Substitution trials on a minibinder against a BTB domain-containing protein

Target, a BTB domain-containing protein or one domain of it: MDGCHVRGSFVESANSEVYLPNINKMSMQAVLDYLYTKQLSPNLDLDPLELIALANRFCLPHLVALAEQHAVQELTKAAMSGVGIDGEVLSYLELAQFHNAHQLAAWCLHHICTNYNSVCSKFRKEIKSKSADNQEYFERHRWPPVWYLKEEDHYQRVKREREKEDIALNKHHSRRKWCFWNSSPAVA

Starting minibinder, 90 residues: MSLREFFRGFRDALLATPLGDREEAGRRYFAEHIGLLDPEYNSPLVRSAIRQNVDSVAREAQRVESPERIEALVDWAERSVAEFAATIAA

Predicted complex (target, then binder):
């Protein structure tokens, strides 16, 4: 193969001091493609977090935004395929906040809140390790909301009491149909 | 289509759907209507948040018979997306 590209564009051998350590060649290619086209190439197998870090080091805020959007698209595609993404989202939140990738961080917070019970049951240690600001955010925006759970408990309690009353009084009568008929037979 | 109109249609689609089919109905509704939203909601981040809220509500709606409860959940989902979209715009 063409050795330079296959071994990474900027690292020739173990002894070469082309210093872009820890940089995937696809991420560097994405930066180069962006500089020429102002677009994120759809044909690259990208690590979005590495690309965000690299785009920040090159002071390319538009590329950061494109990489954030790509990360969300890939996470969404994985979730739609049935792949659990909660662990990756927790990692993405941490690194997005570190790199000031505001949009990706906001999306990760939204995802964790939307899947709060599942994430907490599987990743409690990671959830507890998040900042106080993140902890407060989770409590305020979690799904299901506390008000809904309380109202659902009340609704189910009332429904069971009504069912017990119906069983105790008369199982064979359709008195609810009679009441419906009597109250408004001409309802449109 | 405004965000309000999108979520009102979502509510109506759930209420017209038998309990066991609501999760799939939510997915279909999203696919059919996400492209009709006003351009300020074109962001992949905002669209992903909408998908997540639609999926969560549709799944819960499979065990909820009360139309009033469905409407409250859909209202929550709309407000949650609106807050998210405002955060992204800031």
């Amino acid at each position: 193969m063409d050795g330079c590209h296959v071994r990474g564009s900027f690292v020739e051998s173990a002894n070469s001091e082309v210093y872009l350590p820890n940089i995937n060649k696809m991420s560097m290619q994405a930066v180069l493609d962006y500089l020429y086209t102002k677009q994120l190439s759809p044909n690259l197998d990208l690590d979005p977090l590495e690309l965000i870090a690299l785009a920040n080091r090159f002071c390319l805020p538009h590329l950061v935004a494109l990489a954030e959007q790509h990360a969300v698209q890939e996470l969404t595609k994985a979730a739609m395929s049935g792949v659990g993404i909660d662990g990756e989202v927790l990692s993405y939140l941490e690194l997005a906040q570190f790199h000031n990738a505001h949009q990706l961080a906001a999306w990760c917070l939204h995802h964790i809140c939307t899947n709060y019970n599942s994430v907490c049951s599987k990743f409690r240690k990671e959830i507890k390790s998040k900042s106080a600001d993140n902890q407060e955010y989770f409590e305020r925006h979690r799904w299901p909301p506390v008000w809904y759970l309380k109202e659902e408990d009340h609704y189910q309690r009332v429904k069971r009491e009504r069912e017990k009353e119906d069983i105790a009084l008369n199982k064979h009568h359709s008195r609810r149909k009679w009441c419906f008929w009597n109250s408004s037979p001409a309802v449109a | 289509m405004s965000l309000r109109e999108f979520f009102r249609g979502f509510r109506d689609a759930l209420l017209a759907t038998p309990l066991g089919d609501r999760e799939e109905a939510g997915r279909r509704y999203f696919a059919e209507h996400i492209g009709l939203l006003d351009p300020e909601y074109n962001s992949p981040l905002v669209r992903s948040a909408i998908r997540q809220n639609v999926d969560s509500v549709a799944r819960e709606a499979q065990r909820v018979e009360s139309p009033e409860r469905i409407e409250a959940l859909v209202d929550w989902a709309e407000r949650s997306v609106a807050e998210f979209a405002a955060t992204i715009a800031a």

The site is mostly helical. Binder helices 3 and 4 lie across it, from target Val72, Met80 and Gln103, past Trp107 and His110, to Trp143, Tyr148 and Glu152. All structures and binding effects here are computed, and none has been measured. Each trial is compared with the reference, the best design so far, and substitutions carry forward only when the reference changes.

1. N53Q lengthens a helix 3 side chain that hydrogen-bonds to target His110. The substitution is predicted to be neutral. Gln53 only grazes target Trp143, while binder Gln52 trades its bond to His111 for one to His110, which may compensate.

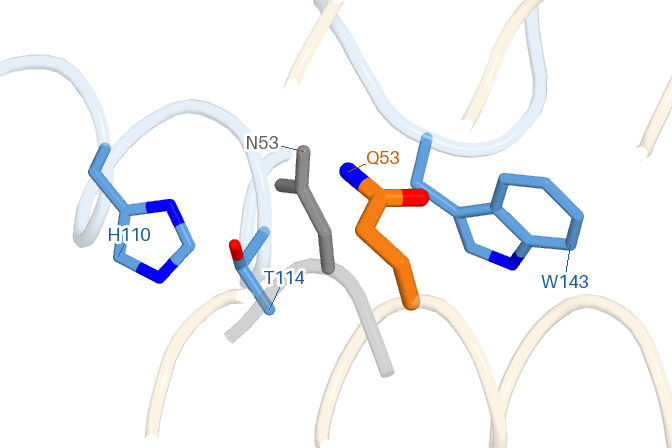
N53Q, with the old side chain gray, the new one orange, and target His110, Thr114 and Trp143 blue. Only one of the repeated predictions is pictured each time, with dashes for its possible hydrogen bonds; a bond that most other predictions lack is treated as absent in the text.

2. I88Y replaces a helix 4 isoleucine resting against target Gln103. The design ranks lower. Tyr88 meets the same residue, so the contacts leave the drop unexplained.

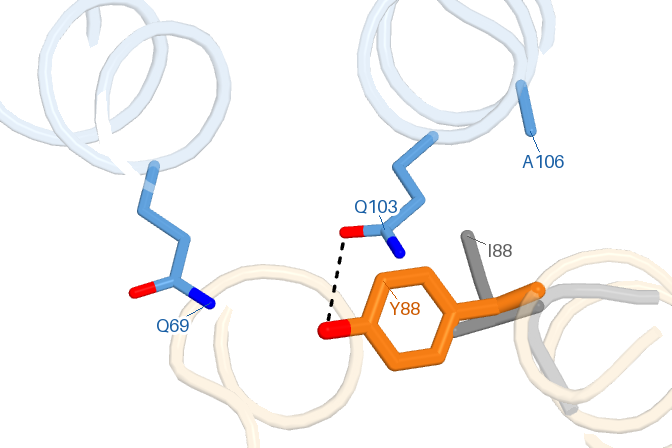
I88Y beside target Gln69, Gln103 and Ala106.

3. S48F/E60Y changes two helix 3 residues: Ser48 hydrogen-bonds to target Thr76 and Trp107, and Glu60 touches target Trp143 and bonds to Tyr148. Predicted affinity decreases. Phe48 lies against target Val72, Gln73 and Thr76, and Tyr60 against Trp143 and Pro144. The rings may fit poorly where the hydrogen bonds were, though neither is tested alone.

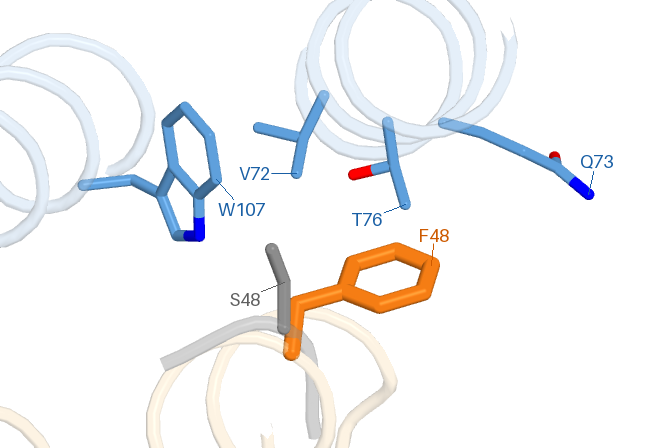
S48F with target Val72, Gln73, Thr76 and Trp107.

4. E40P/R51E alters loop residue Glu40, which has no stable target contact, and Arg51 in helix 3, which leans on target Met80. The modelled interaction gets stronger, and this becomes the reference. Neither new residue holds a contact with the target. Proline may stiffen the loop, or losing the positive charge may help; the trial cannot separate them.

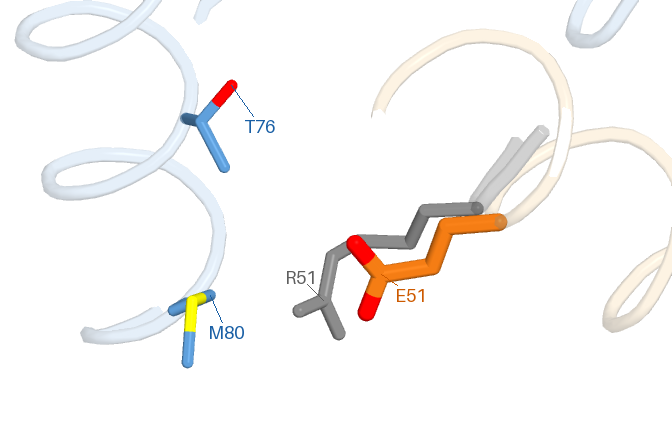
R51E near target Thr76 and Met80.

5. L45K/E60N changes both ends of helix 3. Leu45 sits among target Val72, Gln103 and Trp107, and Glu60 meets Trp143 and Tyr148. By the model, the design is far less likely to bind. No reliable pose emerges, so contacts cannot be assigned. Burying a charge in leucine's place is a plausible cause, but Asn60 may contribute.

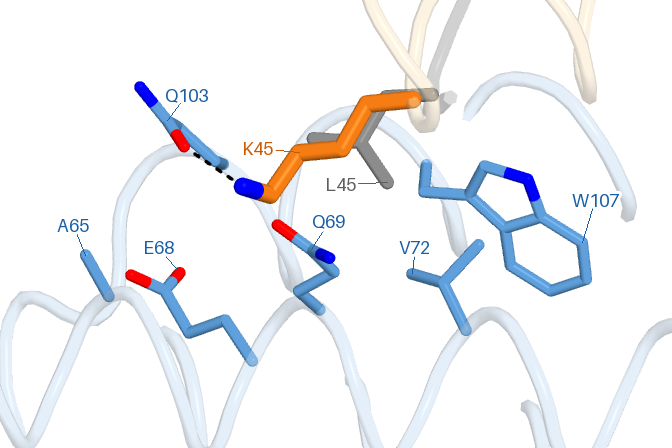
L45K with target Gln69, Val72, Gln103 and Trp107.

6. S56N/E60R replaces two helix 3 residues touching target Trp143, with Glu60 also bonded to Tyr148. The pair is predicted to be deleterious. Asn56 bonds to the backbone of target Thr114, and Arg60 forms a salt bridge with target Glu152. Binder Arg69 loses its own bridge to Glu152, suggesting that the arginines compete.

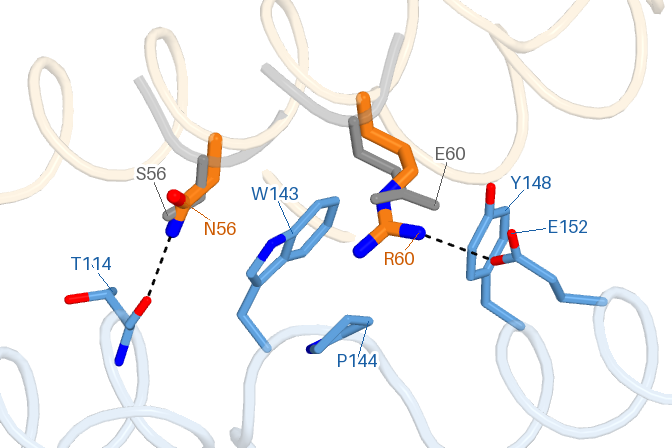
S56N/E60R with target Thr114, Trp143, Tyr148 and Glu152.

7. E51Y replaces a helix 3 glutamate that has no lasting target contact. Predicted affinity increases, making this the new reference. Tyr51 lies on target Thr76 and Met80; binder Phe30 also reaches Met80, and Ser48 bonds to Thr76 instead of Trp107. The ring probably helps by covering nonpolar surface around the methionine.

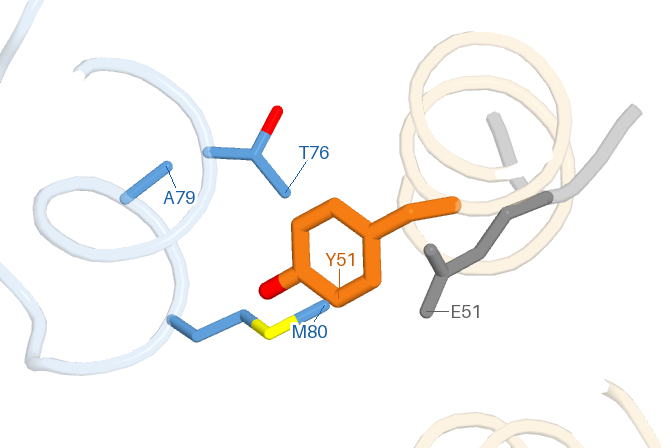
E51Y beside target Thr76, Ala79 and Met80.

8. Q52K changes the helix 3 glutamine that hydrogen-bonds to target His111 and Asn115. The modelled interaction gets weaker. Lys52 rests on target Thr114 without either bond, and the pose shifts. An amide can both donate and accept hydrogen bonds, which may suit this spot better than a charged donor.

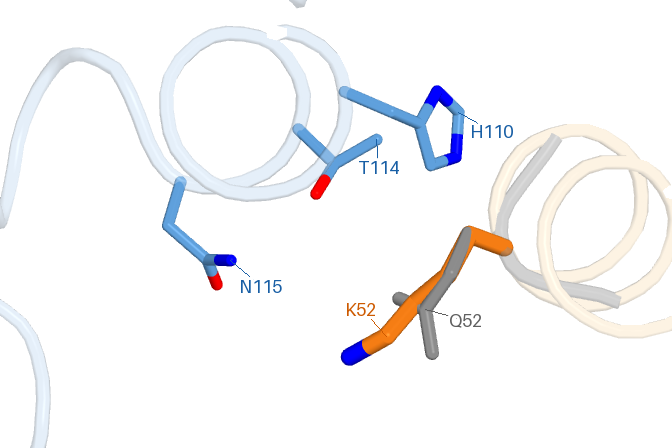
Q52K, with the old binder overlaid on the new pose, near target His110, Thr114 and Asn115.

9. A49S adds a hydroxyl to a helix 3 alanine that touches target His110 and bonds to it through the backbone. The ranking is essentially unchanged. Ser49 also touches and bonds to His110, so either small residue seems to fit.

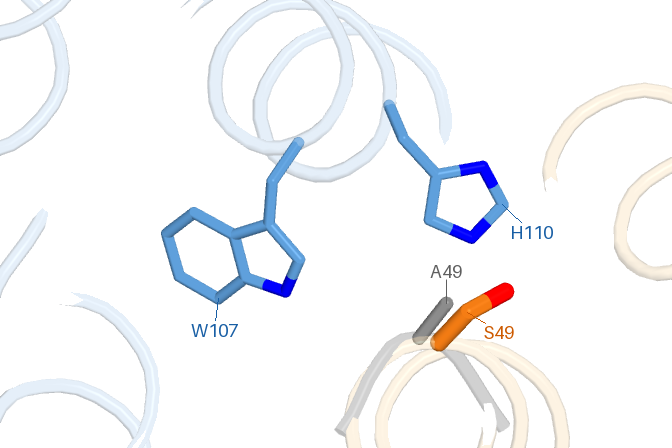
A49S beside target Trp107 and His110.

10. Y51R restores the starting arginine where tyrosine covers target Thr76 and Met80. This design ranks lower. Arg51 finds no stable partner, and binder Phe30 leaves Met80, supporting the idea that the ring holds this patch together.

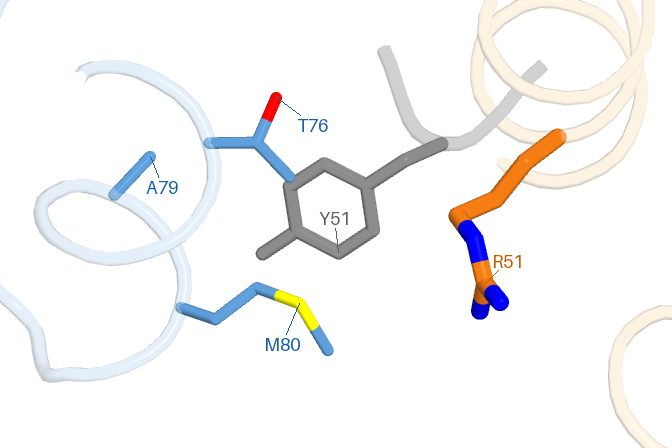
Y51R with target Thr76, Ala79 and Met80.

11. L15R/S48G changes Leu15 in helix 1, which has no persistent target contact, and Ser48, which bonds to target Thr76 and touches Trp107. Predicted affinity holds about level. Arg15 stays off the target, and Gly48 only brushes it. New contacts, including binder Tyr51 with target Ala79 and binder Asn53 with target Thr114, may offset the missing hydroxyl.

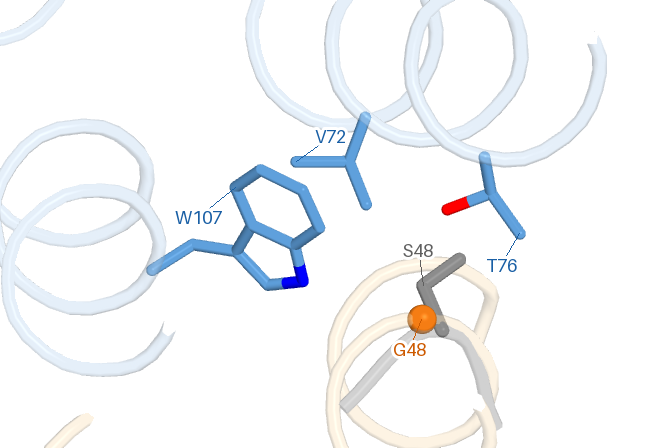
S48G near target Val72, Thr76 and Trp107.

12. S66T/F84L alters a loop serine without a steady target partner and Phe84 in helix 4, which nestles against target Ala106, Trp107 and His110. The model rates the design less likely to bind. Thr66 gains no contact, and Leu84 fails to reach Trp107. Lost aromatic packing is the likelier cause, although it is not isolated.

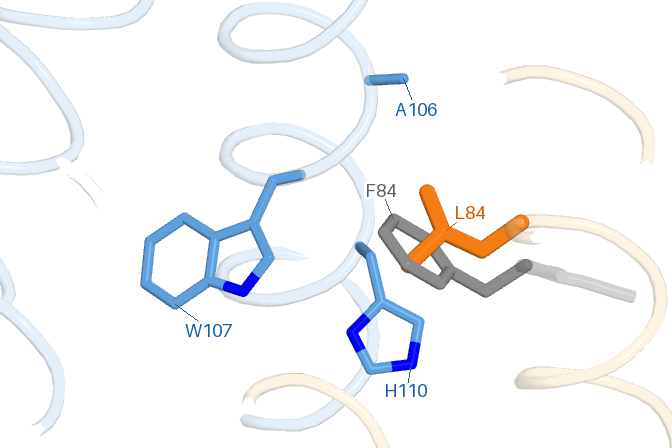
F84L with target Ala106, Trp107 and His110.

13. L45F/F84Q replaces Leu45, now against target Val72 and Gln103, together with Phe84 on its neighboring patch. Predicted affinity decreases sharply. The pose shifts, Phe45 extends to target Glu68 and Gln69, and Gln84 keeps only His110. Extra bulk at 45, a lost ring at 84, or both may unseat the helices.

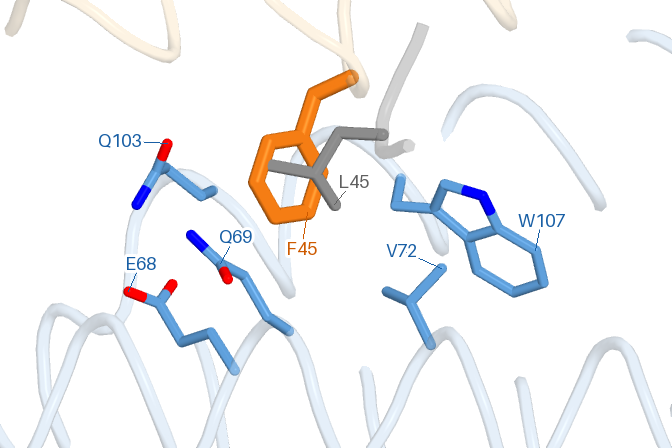
L45F among target Glu68, Gln69, Val72, Gln103 and Trp107.

14. E60D shortens a side chain that now only skims target Tyr148. The predicted effect is neutral. Asp60 makes similarly faint contact with target Trp143, suggesting that this position contributes little in the current reference.

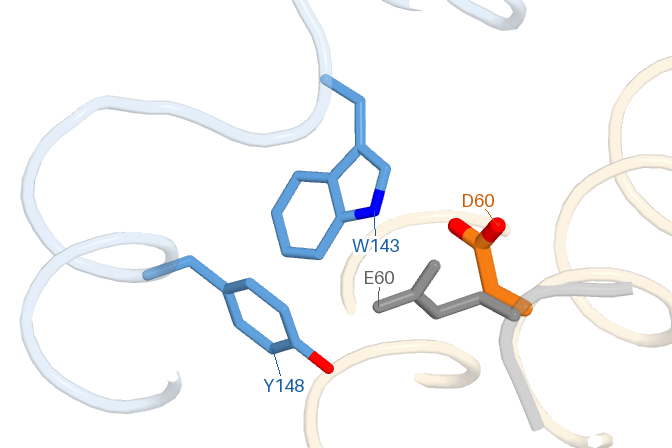
E60D near target Trp143 and Tyr148.

15. E60I/R69I replaces that same glutamate and Arg69 in helix 4. The arginine lies on target Tyr148, bonds to its backbone, and forms salt bridges with Glu151 and Glu152. The modelled interaction weakens. Ile60 meets target Trp143, Pro144 and Tyr148, while Ile69 retains only the packing against Tyr148. The added nonpolar contact apparently cannot replace arginine's polar bonds.

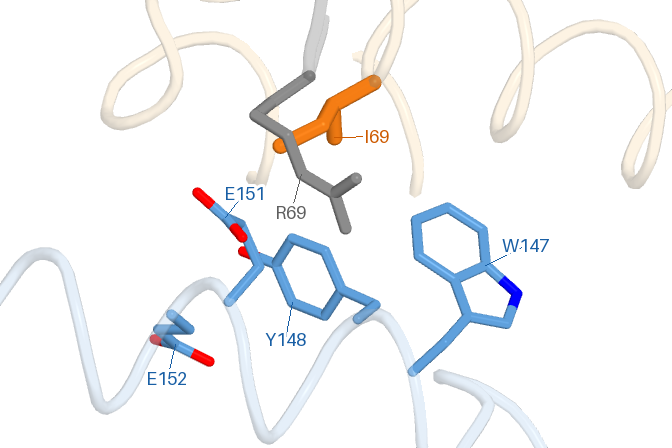
R69I with target Trp147, Tyr148, Glu151 and Glu152.

16. N53E/R69Q changes Asn53, bonded to target His110, and again Arg69, the partner of target Tyr148, Glu151 and Glu152. The design ranks far lower. Glu53 still bonds to His110, but binder Gln69 merely touches Tyr148. The lost salt bridges probably matter, and the new charge at 53 may add to the cost.

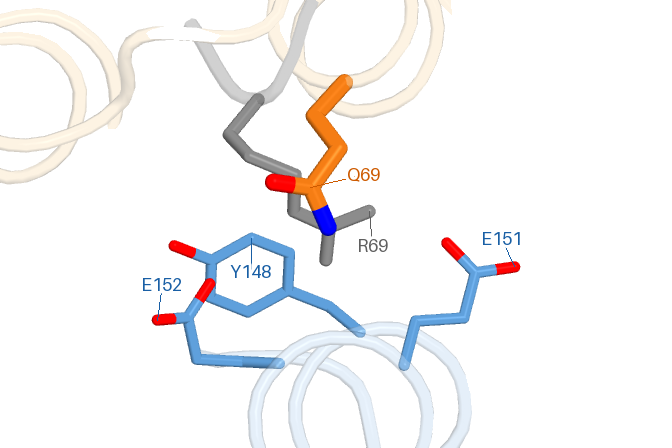
R69Q beside target Tyr148, Glu151 and Glu152.

17. F30Y adds a hydroxyl to the helix 2 ring that touches target Met80. By the model, binding is about as likely as before. Tyr30 keeps that contact, and its hydroxyl appears to add nothing.

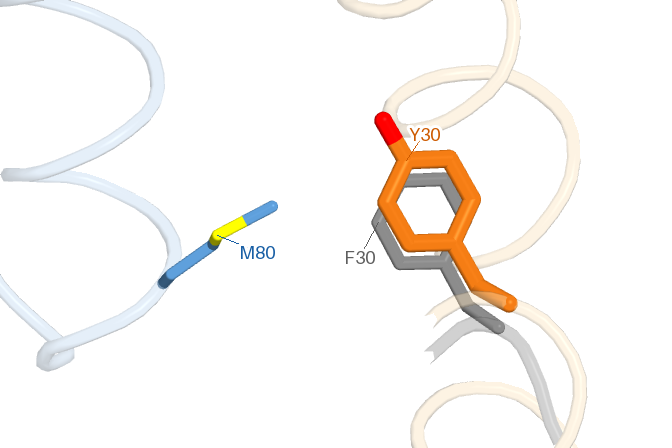
F30Y next to target Met80.

The best design comes from trial 7. It carries E40P/R51Y, ranks far higher than the start, and has a confidently predicted interface.

Final sequence: MSLREFFRGFRDALLATPLGDREEAGRRYFAEHIGLLDPPYNSPLVRSAIYQNVDSVAREAQRVESPERIEALVDWAERSVAEFAATIAA

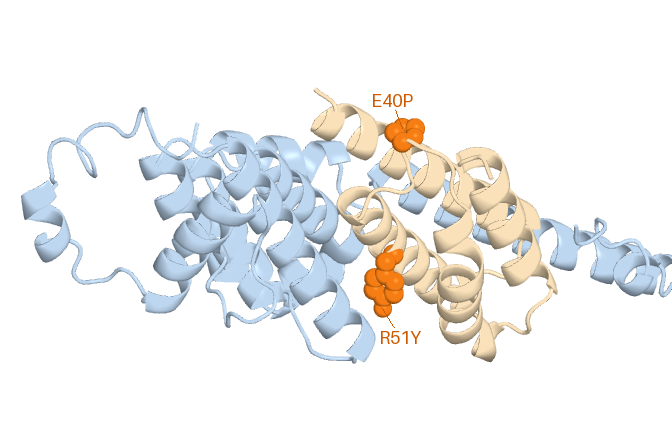
The final complex, with the target pale blue, the binder pale orange, and the side chains changed by E40P/R51Y as orange spheres.

The predictions favor a binder that covers the target's nonpolar patches and pairs with its polar groups. Tyrosine at binder position 51, over target Thr76 and Met80, has the clearest support. Paired substitutions also point to leucine at 45 against target Val72 and Gln103, phenylalanine at 84 against Trp107 and His110, and arginine at 69 facing Glu151 and Glu152. Glutamine at 52 suits target His111 and Asn115, and isoleucine is preferred to tyrosine at 88. Binder Pro40 is retained, though its own contribution is unknown.

The model tolerates small binder residues at 48 and 49 and conservative changes at 30, 53 and 60. It disfavors arginine at 51 and lysine at 52, as well as designs that include a bulky ring at 48, a lysine or ring at 45, or the loss of Arg69 or Phe84.